# Designing a minibinder against the Prp protease

A histidine sits among the helices of this binding site, sharing the surface with small hydrophobic side chains, a loop tyrosine and residues of both charges. The target is the ribosomal processing cysteine protease Prp from Pseudothermotoga, and the binder is a helical miniprotein of 90 residues.

Target sequence: MIKASFASTNGHYVSFSFEGHSGLDVKGKDIVCAAVSTLAQHTARMLEKRCGAIVEKKRARLTVQIPCPSELSDFLVEELHESVEDIRSQYPRNLSVEVKVNEDRHTVVRS

Starting binder: SVKKDLKELKKLAKKALDSDDEEEQEKYLDEIEEIFKDDEDELREFVLPFIKKVKDVVKAFKEQGQENAAKIILKIFIKDLYEIAKALAQ

Predicted starting complex, target first:
Amino acid sequence: MIKASFASTNGHYVSFSFEGHSGLDVKGKDIVCAAVSTLAQHTARMLEKRCGAIVEKKRARLTVQIPCPSELSDFLVEELHESVEDIRSQYPRNLSVEVKVNEDRHTVVRS
Amino acid sequence: SVKKDLKELKKLAKKALDSDDEEEQEKYLDEIEEIFKDDEDELREFVLPFIKKVKDVVKAFKEQGQENAAKIILKIFIKDLYEIAKALAQ
């Protein structure tokens, strides 16, 4: 199973990660992993070159941190998030998506 | 120029996205590749490797008998390319 995680703080994406895939296609028979990896690496490369993102590639894990979010970085991450959700709708047992949102605590009212 | 190539990328990606015919979609991706093959602007290194991976992944889905999923995955990839091109054009 591939685990995608997106984190936002005060309305800005600050990081995302993908676990259970590798940039070297170590598990080459997993076509869902290949599809997700293609999108994630494309977005990560754009974010690194254009938005100052910090990209870490480890065995079966991709992590991207965005120290200085911008309108462009938020757009690129949102497009990745939407595309990953579209893949998950087709492969719900192979891909999970988590979104972590951190907001100003004194304004949050649940229910 | 980068601005001209970006306009053409956005236009062709939009045509591919609006198509329901896989062969037509792939022809638009081929047209995008031709634009960037001889162009040495900064977009080439993002566009050409991505299209190559798109073709390889879609082929892998078809080879595993997942032709319907291949169509869906191709459309997701084309949408990603179009939206990135649109964002860069602003």
């Amino acid at each position: 199973m591939i685990k995608a995680s997106f984190a936002s703080t005060n309305g800005h994406y600050v990081s995302f990660s993908f676990e259970g895939h590798s940039g070297l296609d170590v598990k080459g028979k997993d076509i869902v992993c290949a599809a997700v990896s293609t999108l994630a690496q494309h977005t990560a490369r754009m974010l690194e070159k254009r938005c100052g993102a910090i990209v870490e590639k480890k065995r079966a894990r991709l992590t991207v941190q965005i120290p200085c979010p911008s309108e462009l970085s938020d757009f690129l991450v949102e497009e990745l998030h939407e595309s990953v959700e579209d893949i998950r709708s087709q492969y719900p047992r192979n891909l999970s998506v988590e979104v972590k949102v951190n907001e100003d605590r004194h304004t949050v009212v649940r229910s | 120029s980068v601005k001209k190539d970006l306009k053409e990328l956005k236009k062709l990606a939009k045509k591919a996205l609006d198509s329901d015919d896989e062969e037509e979609q792939e022809k638009y991706l081929d047209e995008i590749e031709e634009i960037f093959k001889d162009d040495e602007d900064e977009l080439r290194e993002f566009v050409l490797p991505f299209i190559k991976k798109v073709k390889d992944v879609v082929k892998a889905f078809k080879e595993q008998g997942q032709e319907n999923a291949a169509k869906i995955i191709l459309k997701i990839f084309i949408k990603d390319l179009y939206e990135i091109a649109k964002a860069l054009a602003q």

Every structure and binding change here is a model's prediction, not a measurement. Each trial edits the incumbent, meaning the best design so far, and is compared with it.

## Trial 1: E45P and D80E

With E45P and D80E, the design scores far below the starting incumbent. In binder helix 3, Glu45 forms salt bridges with target Arg45 and Lys49, whereas proline only grazes Arg45 and may also strain the helix. In helix 4, the longer Glu80 moves a hydrogen bond from target His42 to Thr43. Either edit could be responsible.

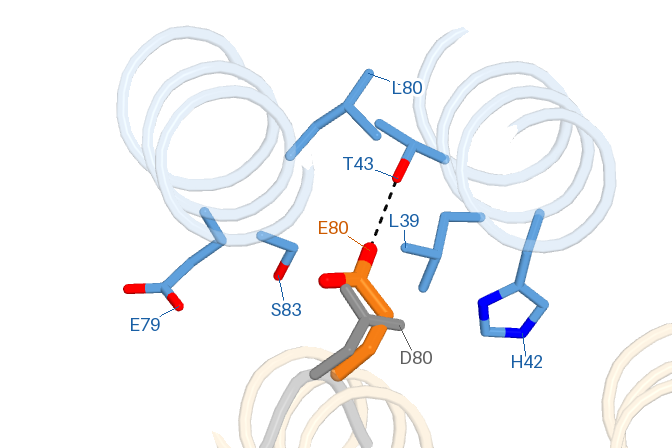
D80E, with the old side chain in gray, the new one in orange, and target residues including Leu39, His42 and Thr43 in blue. Each close-up shows one of several predicted models, with close polar atoms joined by dashes; a bond that most other predictions lack is treated as absent in the text.

## Trial 2: F46L and Q64I

The F46L and Q64I variant is expected to be a weaker binder. Binder Phe46, in helix 3, lies across target Arg45, Met46 and Lys49, and leucine no longer reaches the lysine. Binder Ile64 keeps target Ile31 and adds Lys27, without a net benefit for the pair.

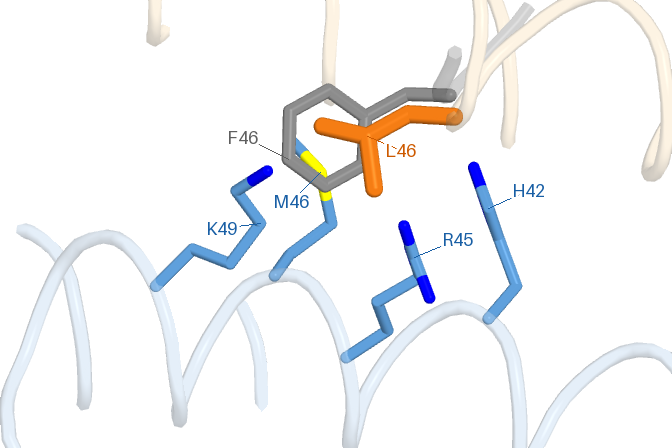
F46L beside target Arg45, Met46 and Lys49.

## Trial 3: I76R and I84M

Combining I76R and I84M drops the score far below the incumbent's. In helix 4, binder Ile76 rests against target Ser83, Asp86 and Ile87, and arginine trades that packing for a salt bridge to Asp86. Binder position 84 switches from target Leu76 to Met46, while binder Lys79 loses its bridge to target Glu82. The new charge pair seems a poor substitute for what is lost.

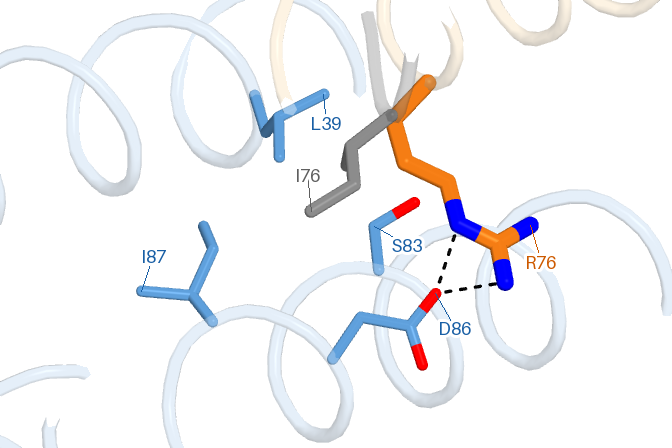
I76R with target Ser83, Asp86 and Ile87.

## Trial 4: F50Y and F61L

F50Y with F61L is expected to give a much weaker binder. Both sit in helix 3, where Tyr50 preserves the contacts with target Thr38 and His42. Leu61 keeps target Ile31 but gives up Ala35 and Tyr91, making the missing ring the more visible suspect, although the added hydroxyl is not tested alone.

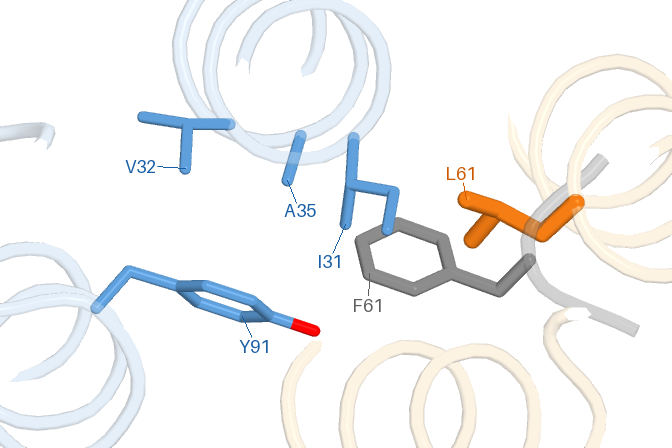
F61L near target Ile31, Ala35 and Tyr91.

## Trial 5: I73V and F77M

The pair I73V and F77M scores far below the incumbent. Binder Ile73, in helix 4, meets target Ala35 and Ile87; valine, a carbon shorter, scarcely reaches Ala35. Binder Met77 retains target Ala35, Thr38 and Leu39, but binder Phe61 loses Ala35. Even conservative edits appear able to loosen the fit around this alanine.

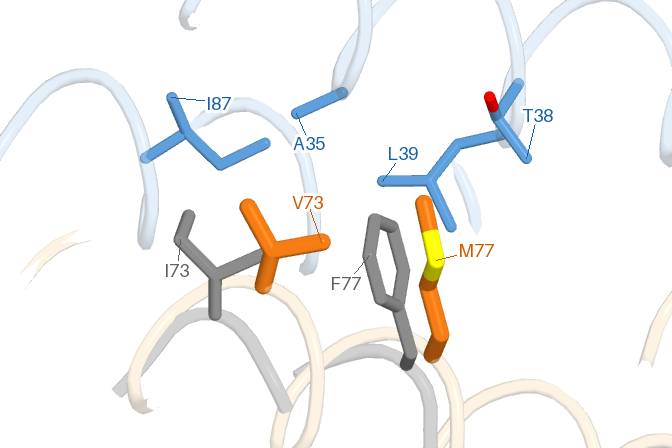
F77M and I73V facing target Ala35, Thr38, Leu39 and Ile87.

## Trial 6: F46N and I73T

After F46N and I73T, a much weaker binder is expected. Binder Asn46 stays against target Arg45 and Met46 but loses Lys49. Binder Thr73, like valine, leaves target Ile87 and only brushes Ala35. A new hydrogen bond from binder Lys53 to target Gln41 does not rescue the design.

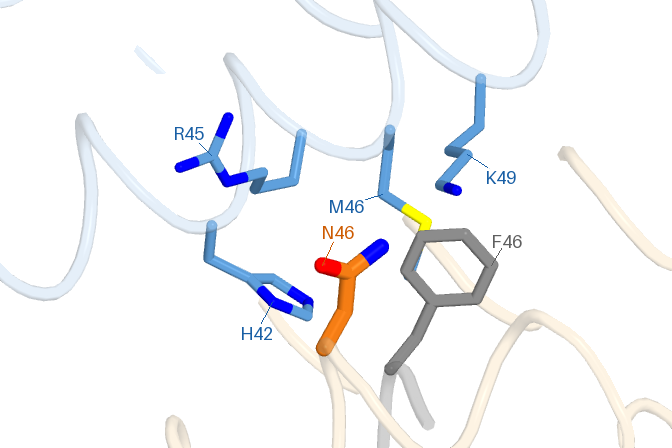
F46N alongside target Arg45, Met46 and Lys49.

## Trial 7: F61I and A69I

Introducing F61I and A69I puts the score far below the incumbent's. Before the edits, binder Phe61 and Ala69 both touch target Tyr91, from helices 3 and 4 respectively. Two branched side chains might fit badly there, but the variant cannot be placed reliably on the target, so its contacts are unknown.

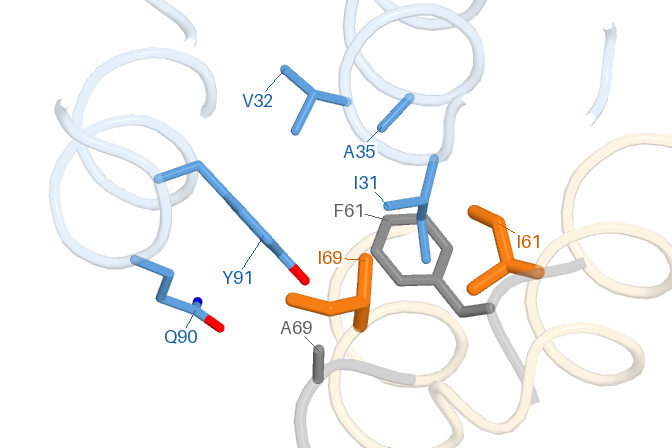
F61I and A69I with target Ile31, Ala35 and Tyr91.

## Trial 8: I72M and F77L

The design carrying I72M and F77L scores below the incumbent. In helix 4, Met72 keeps the contact with target Gln90. Leu77 holds target Leu39 but lets go of Ala35 and Thr38, suggesting that leucine is too small to cover what the ring covers.

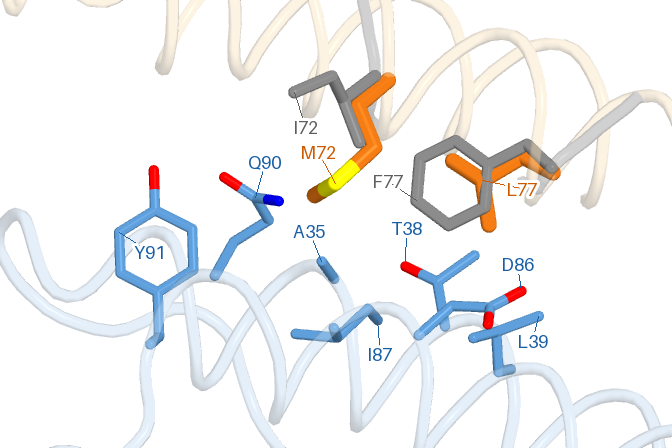
F77L and I72M among target Ala35, Thr38, Leu39 and Gln90.

## Trial 9: F46Q and F61D

F46Q and F61D together are expected to make a much weaker binder. Binder Gln46 only skims target His42, Arg45 and Met46, and binder Asp61 retains just target Ile31. Both rings' packing is largely gone, and a carboxylate beside a hydrophobic patch plausibly adds a penalty for shedding water.

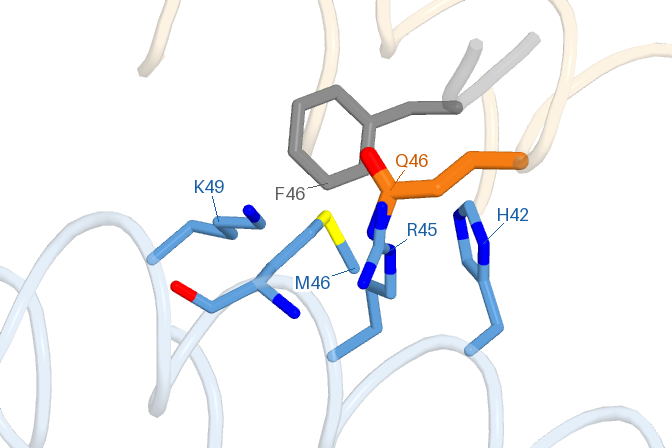
F46Q next to target His42, Arg45 and Met46.

## Trial 10: P49F and I73V

With P49F and I73V, the score falls far below the incumbent's. Binder position 49, in helix 3, makes only glancing contact with target Arg45 as either residue. Binder Val73 again loses target Ile87, and binder Phe61 again loses target Ala35. The repetition points toward I73V without isolating it.

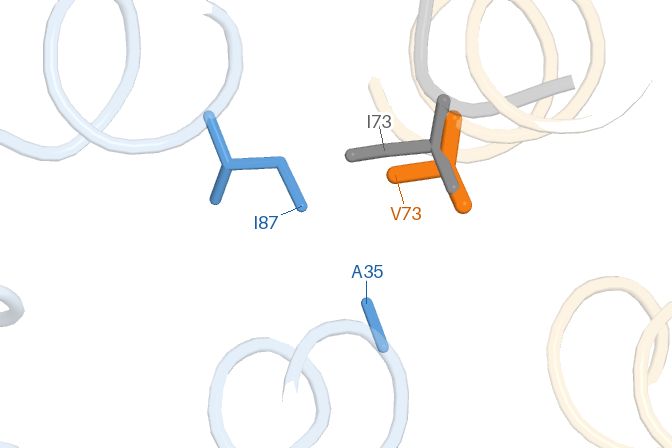
I73V opposite target Ala35 and Ile87.

## Trial 11: F61Y and F77H

The F61Y and F77H variant is expected to be a far weaker binder. The original phenylalanines converge on target Ala35, and both replacements bring polar atoms that may be costly to bury. That remains a guess, since no dependable bound arrangement emerges.

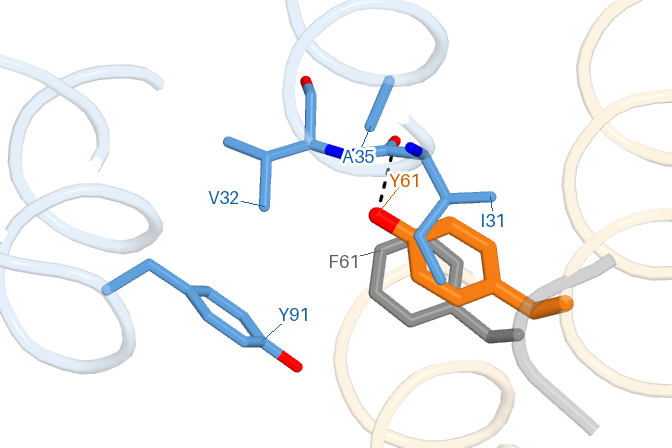
F61Y with target Ile31, Ala35 and Tyr91.

## Trial 12: F50Q and I73V

Pairing F50Q with I73V yields a score far below the incumbent's. The edits remove the ring covering target Thr38 and His42 and shorten the side chain facing Ala35 and Ile87. The modelled complex is too uncertain for new contacts to explain the loss.

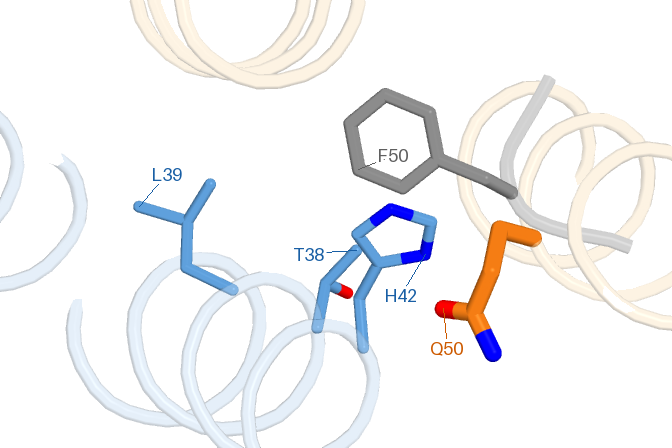
F50Q with target Thr38, Leu39 and His42.

## Trial 13: F46D and Q66E

With F46D and Q66E, the design is expected to be a stronger binder, and both edits carry forward in the new incumbent. Binder Asp46 still touches target Met46 and now forms a salt bridge with Lys49. In the binder's loop, Glu66 preserves glutamine's hydrogen bond to target Tyr91.

Target Arg45, Lys49 and Arg50 make this a basic patch, so an acid may repay the lost ring in a way that neutral leucine, asparagine and glutamine cannot. Each of those came with a different second edit, however, and Q66E may contribute here.

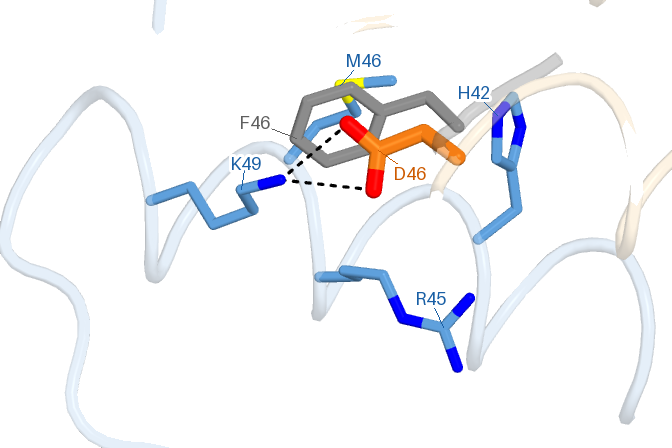
F46D beside target Arg45, Met46 and Lys49.

## Trial 14: E66L and I76K

E66L plus I76K scores far below the new incumbent. Binder Leu66 touches target Tyr91 but cannot keep the side-chain hydrogen bond. Binder Lys76 leaves target Asp86 and Ile87, lying along Leu39, Glu79, Leu80 and Ser83 and hydrogen bonding to Thr43. Binder Phe50 and Phe61 lose target Thr38 and Tyr91 respectively, suggesting that the whole binder shifts.

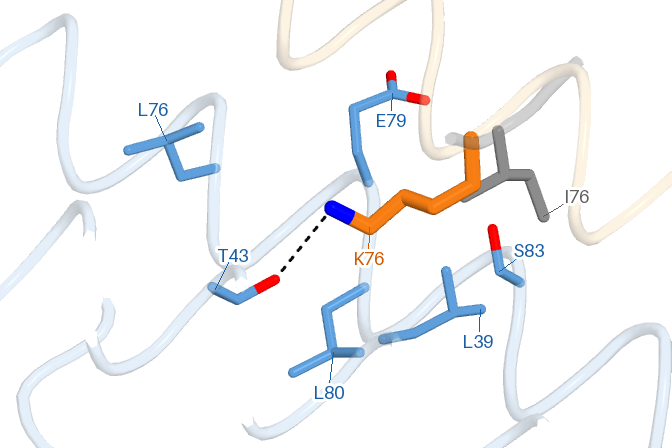
I76K near target Leu39, Thr43, Glu79 and Ser83, with the old binder laid onto the new pose.

## Trial 15: D80F and A87K

The D80F and A87K variant scores above the incumbent and replaces it, so both helix 4 edits stay. Binder Phe80 gives up aspartate's hydrogen bond to target His42 and instead lays a ring against Leu39, His42 and Glu79. This also removes a negative charge close to target Glu79. Binder Lys87 keeps the contact with target Phe75 and adds a salt bridge to Glu71.

Broader packing, less repulsion and the new charge pair could each help, apparently enough to outweigh salt bridges lost elsewhere.

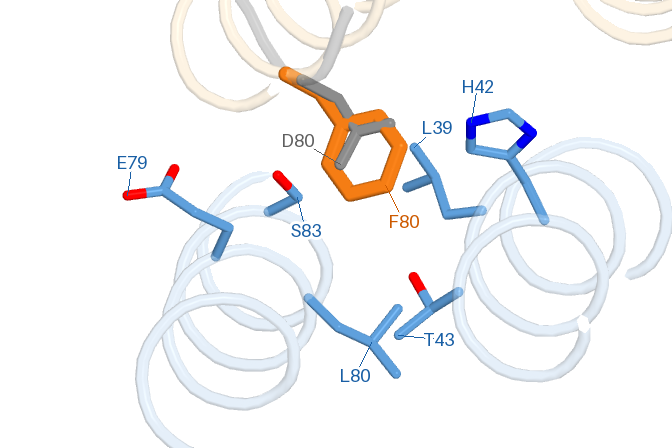
D80F among target Leu39, His42 and Glu79.

## Trial 16: F77T and I84V

Making F77T and I84V is expected to leave a much weaker binder. Binder Val84 keeps the incumbent's contacts with target Met46 and Leu76. Binder Thr77 retains only target Leu39, as leucine did, so uncovering Ala35 and Thr38 is the likelier cause.

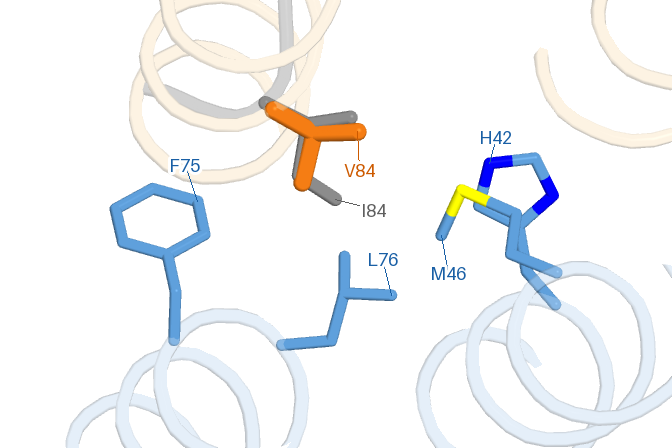
I84V near target Met46, Phe75 and Leu76.

## Trial 17: Q64V and E83R

Q64V with E83R scores about level with the incumbent, and neither edit is kept. Binder Val64 adds target Val26 to its contact with Ile31. In helix 4, Arg83 turns a like-charge encounter with target Glu79 into a salt bridge. Both look helpful, so the contacts do not explain the flat result.

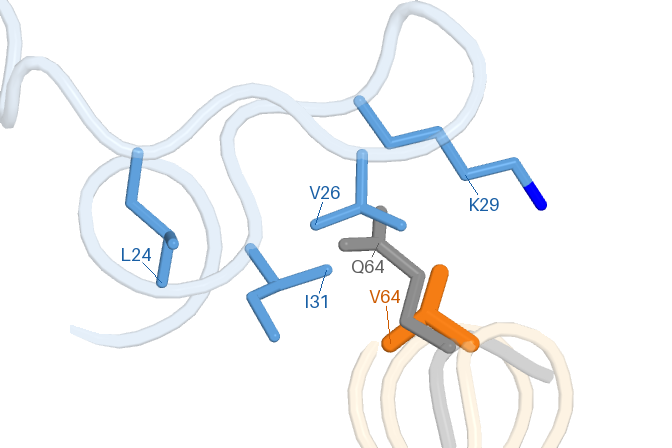
Q64V beside target Val26, Lys29 and Ile31.

## Trial 18: K53T and I76Y

The combination of K53T and I76Y scores far below the incumbent. Binder Thr53, in helix 3, still meets target Thr38. Binder Tyr76 keeps target Asp86 but loses Ser83 and Ile87, and binder Ile73 also parts from Ile87. As with arginine and lysine, a larger side chain seems unable to reproduce isoleucine's fit.

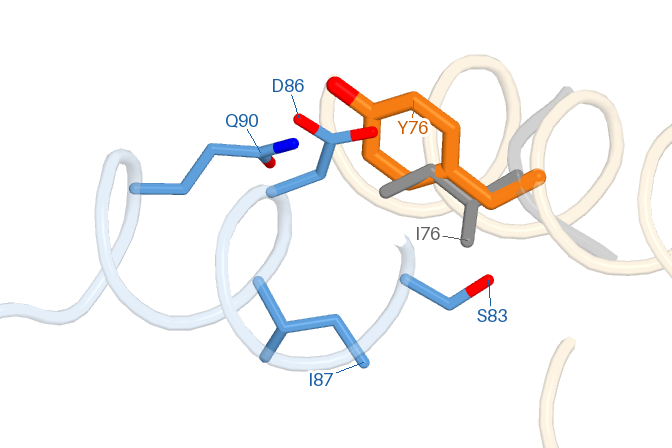
I76Y facing target Ser83, Asp86 and Ile87.

## Trial 19: E66S and F80R

E66S and F80R leave predicted binding about unchanged, so the incumbent stays. Binder Ser66 loses the hydrogen bond to target Tyr91 and finds no lasting partner. Binder Arg80 leaves target Leu39, but hydrogen bonds to His42 and Thr43 and forms a salt bridge with Glu79. A gain may be cancelling a loss, or both edits may be nearly neutral.

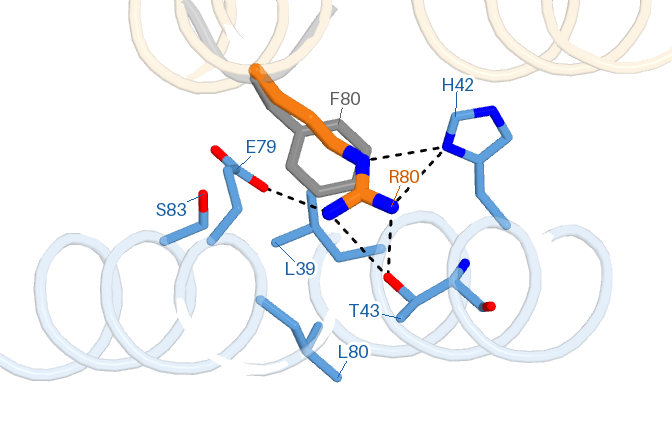
F80R with target His42, Thr43 and Glu79.

## The final design and what the target wants

The best design comes from trial 15 and carries F46D, Q66E, D80F and A87K. It is expected to be a much stronger binder than the start.

Final binder: SVKKDLKELKKLAKKALDSDDEEEQEKYLDEIEEIFKDDEDELREDVLPFIKKVKDVVKAFKEQGEENAAKIILKIFIKFLYEIAKKLAQ

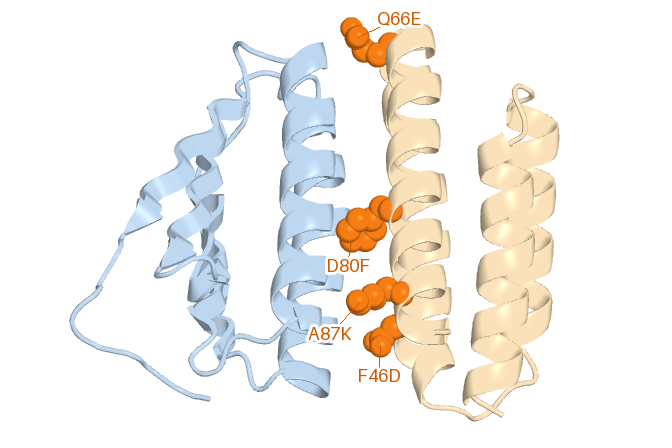
The final complex, with the target in pale blue, the binder in pale orange and side chains that differ from the start as orange spheres.

The predictions favor a closely fitted hydrophobic face on binder helices 3 and 4. Binder Phe50 covers target Thr38 and His42, Phe61 spans target Ile31, Ala35 and Tyr91, and Phe77 covers target Ala35, Thr38 and Leu39. Binder Ile73 and Ile76 both rest on target Ile87. Because edits always came in pairs, the preference at any single position is an inference.

Around that core, the predictions favor complementary charge and hydrogen bonding: binder Asp46 toward target Arg45 and Lys49, Lys87 toward target Glu71, and Glu66 toward target Tyr91. Binder position 80, near target His42 and Glu79, appears to suit phenylalanine or arginine better than an acid.

The changes to avoid, on these predictions, are shrinking the core side chains or making them polar, putting long or bulky residues at binder position 76, and replacing binder Glu45 with proline. Extra salt bridges do not guarantee a gain, and here they accompany one only when the core packing is preserved.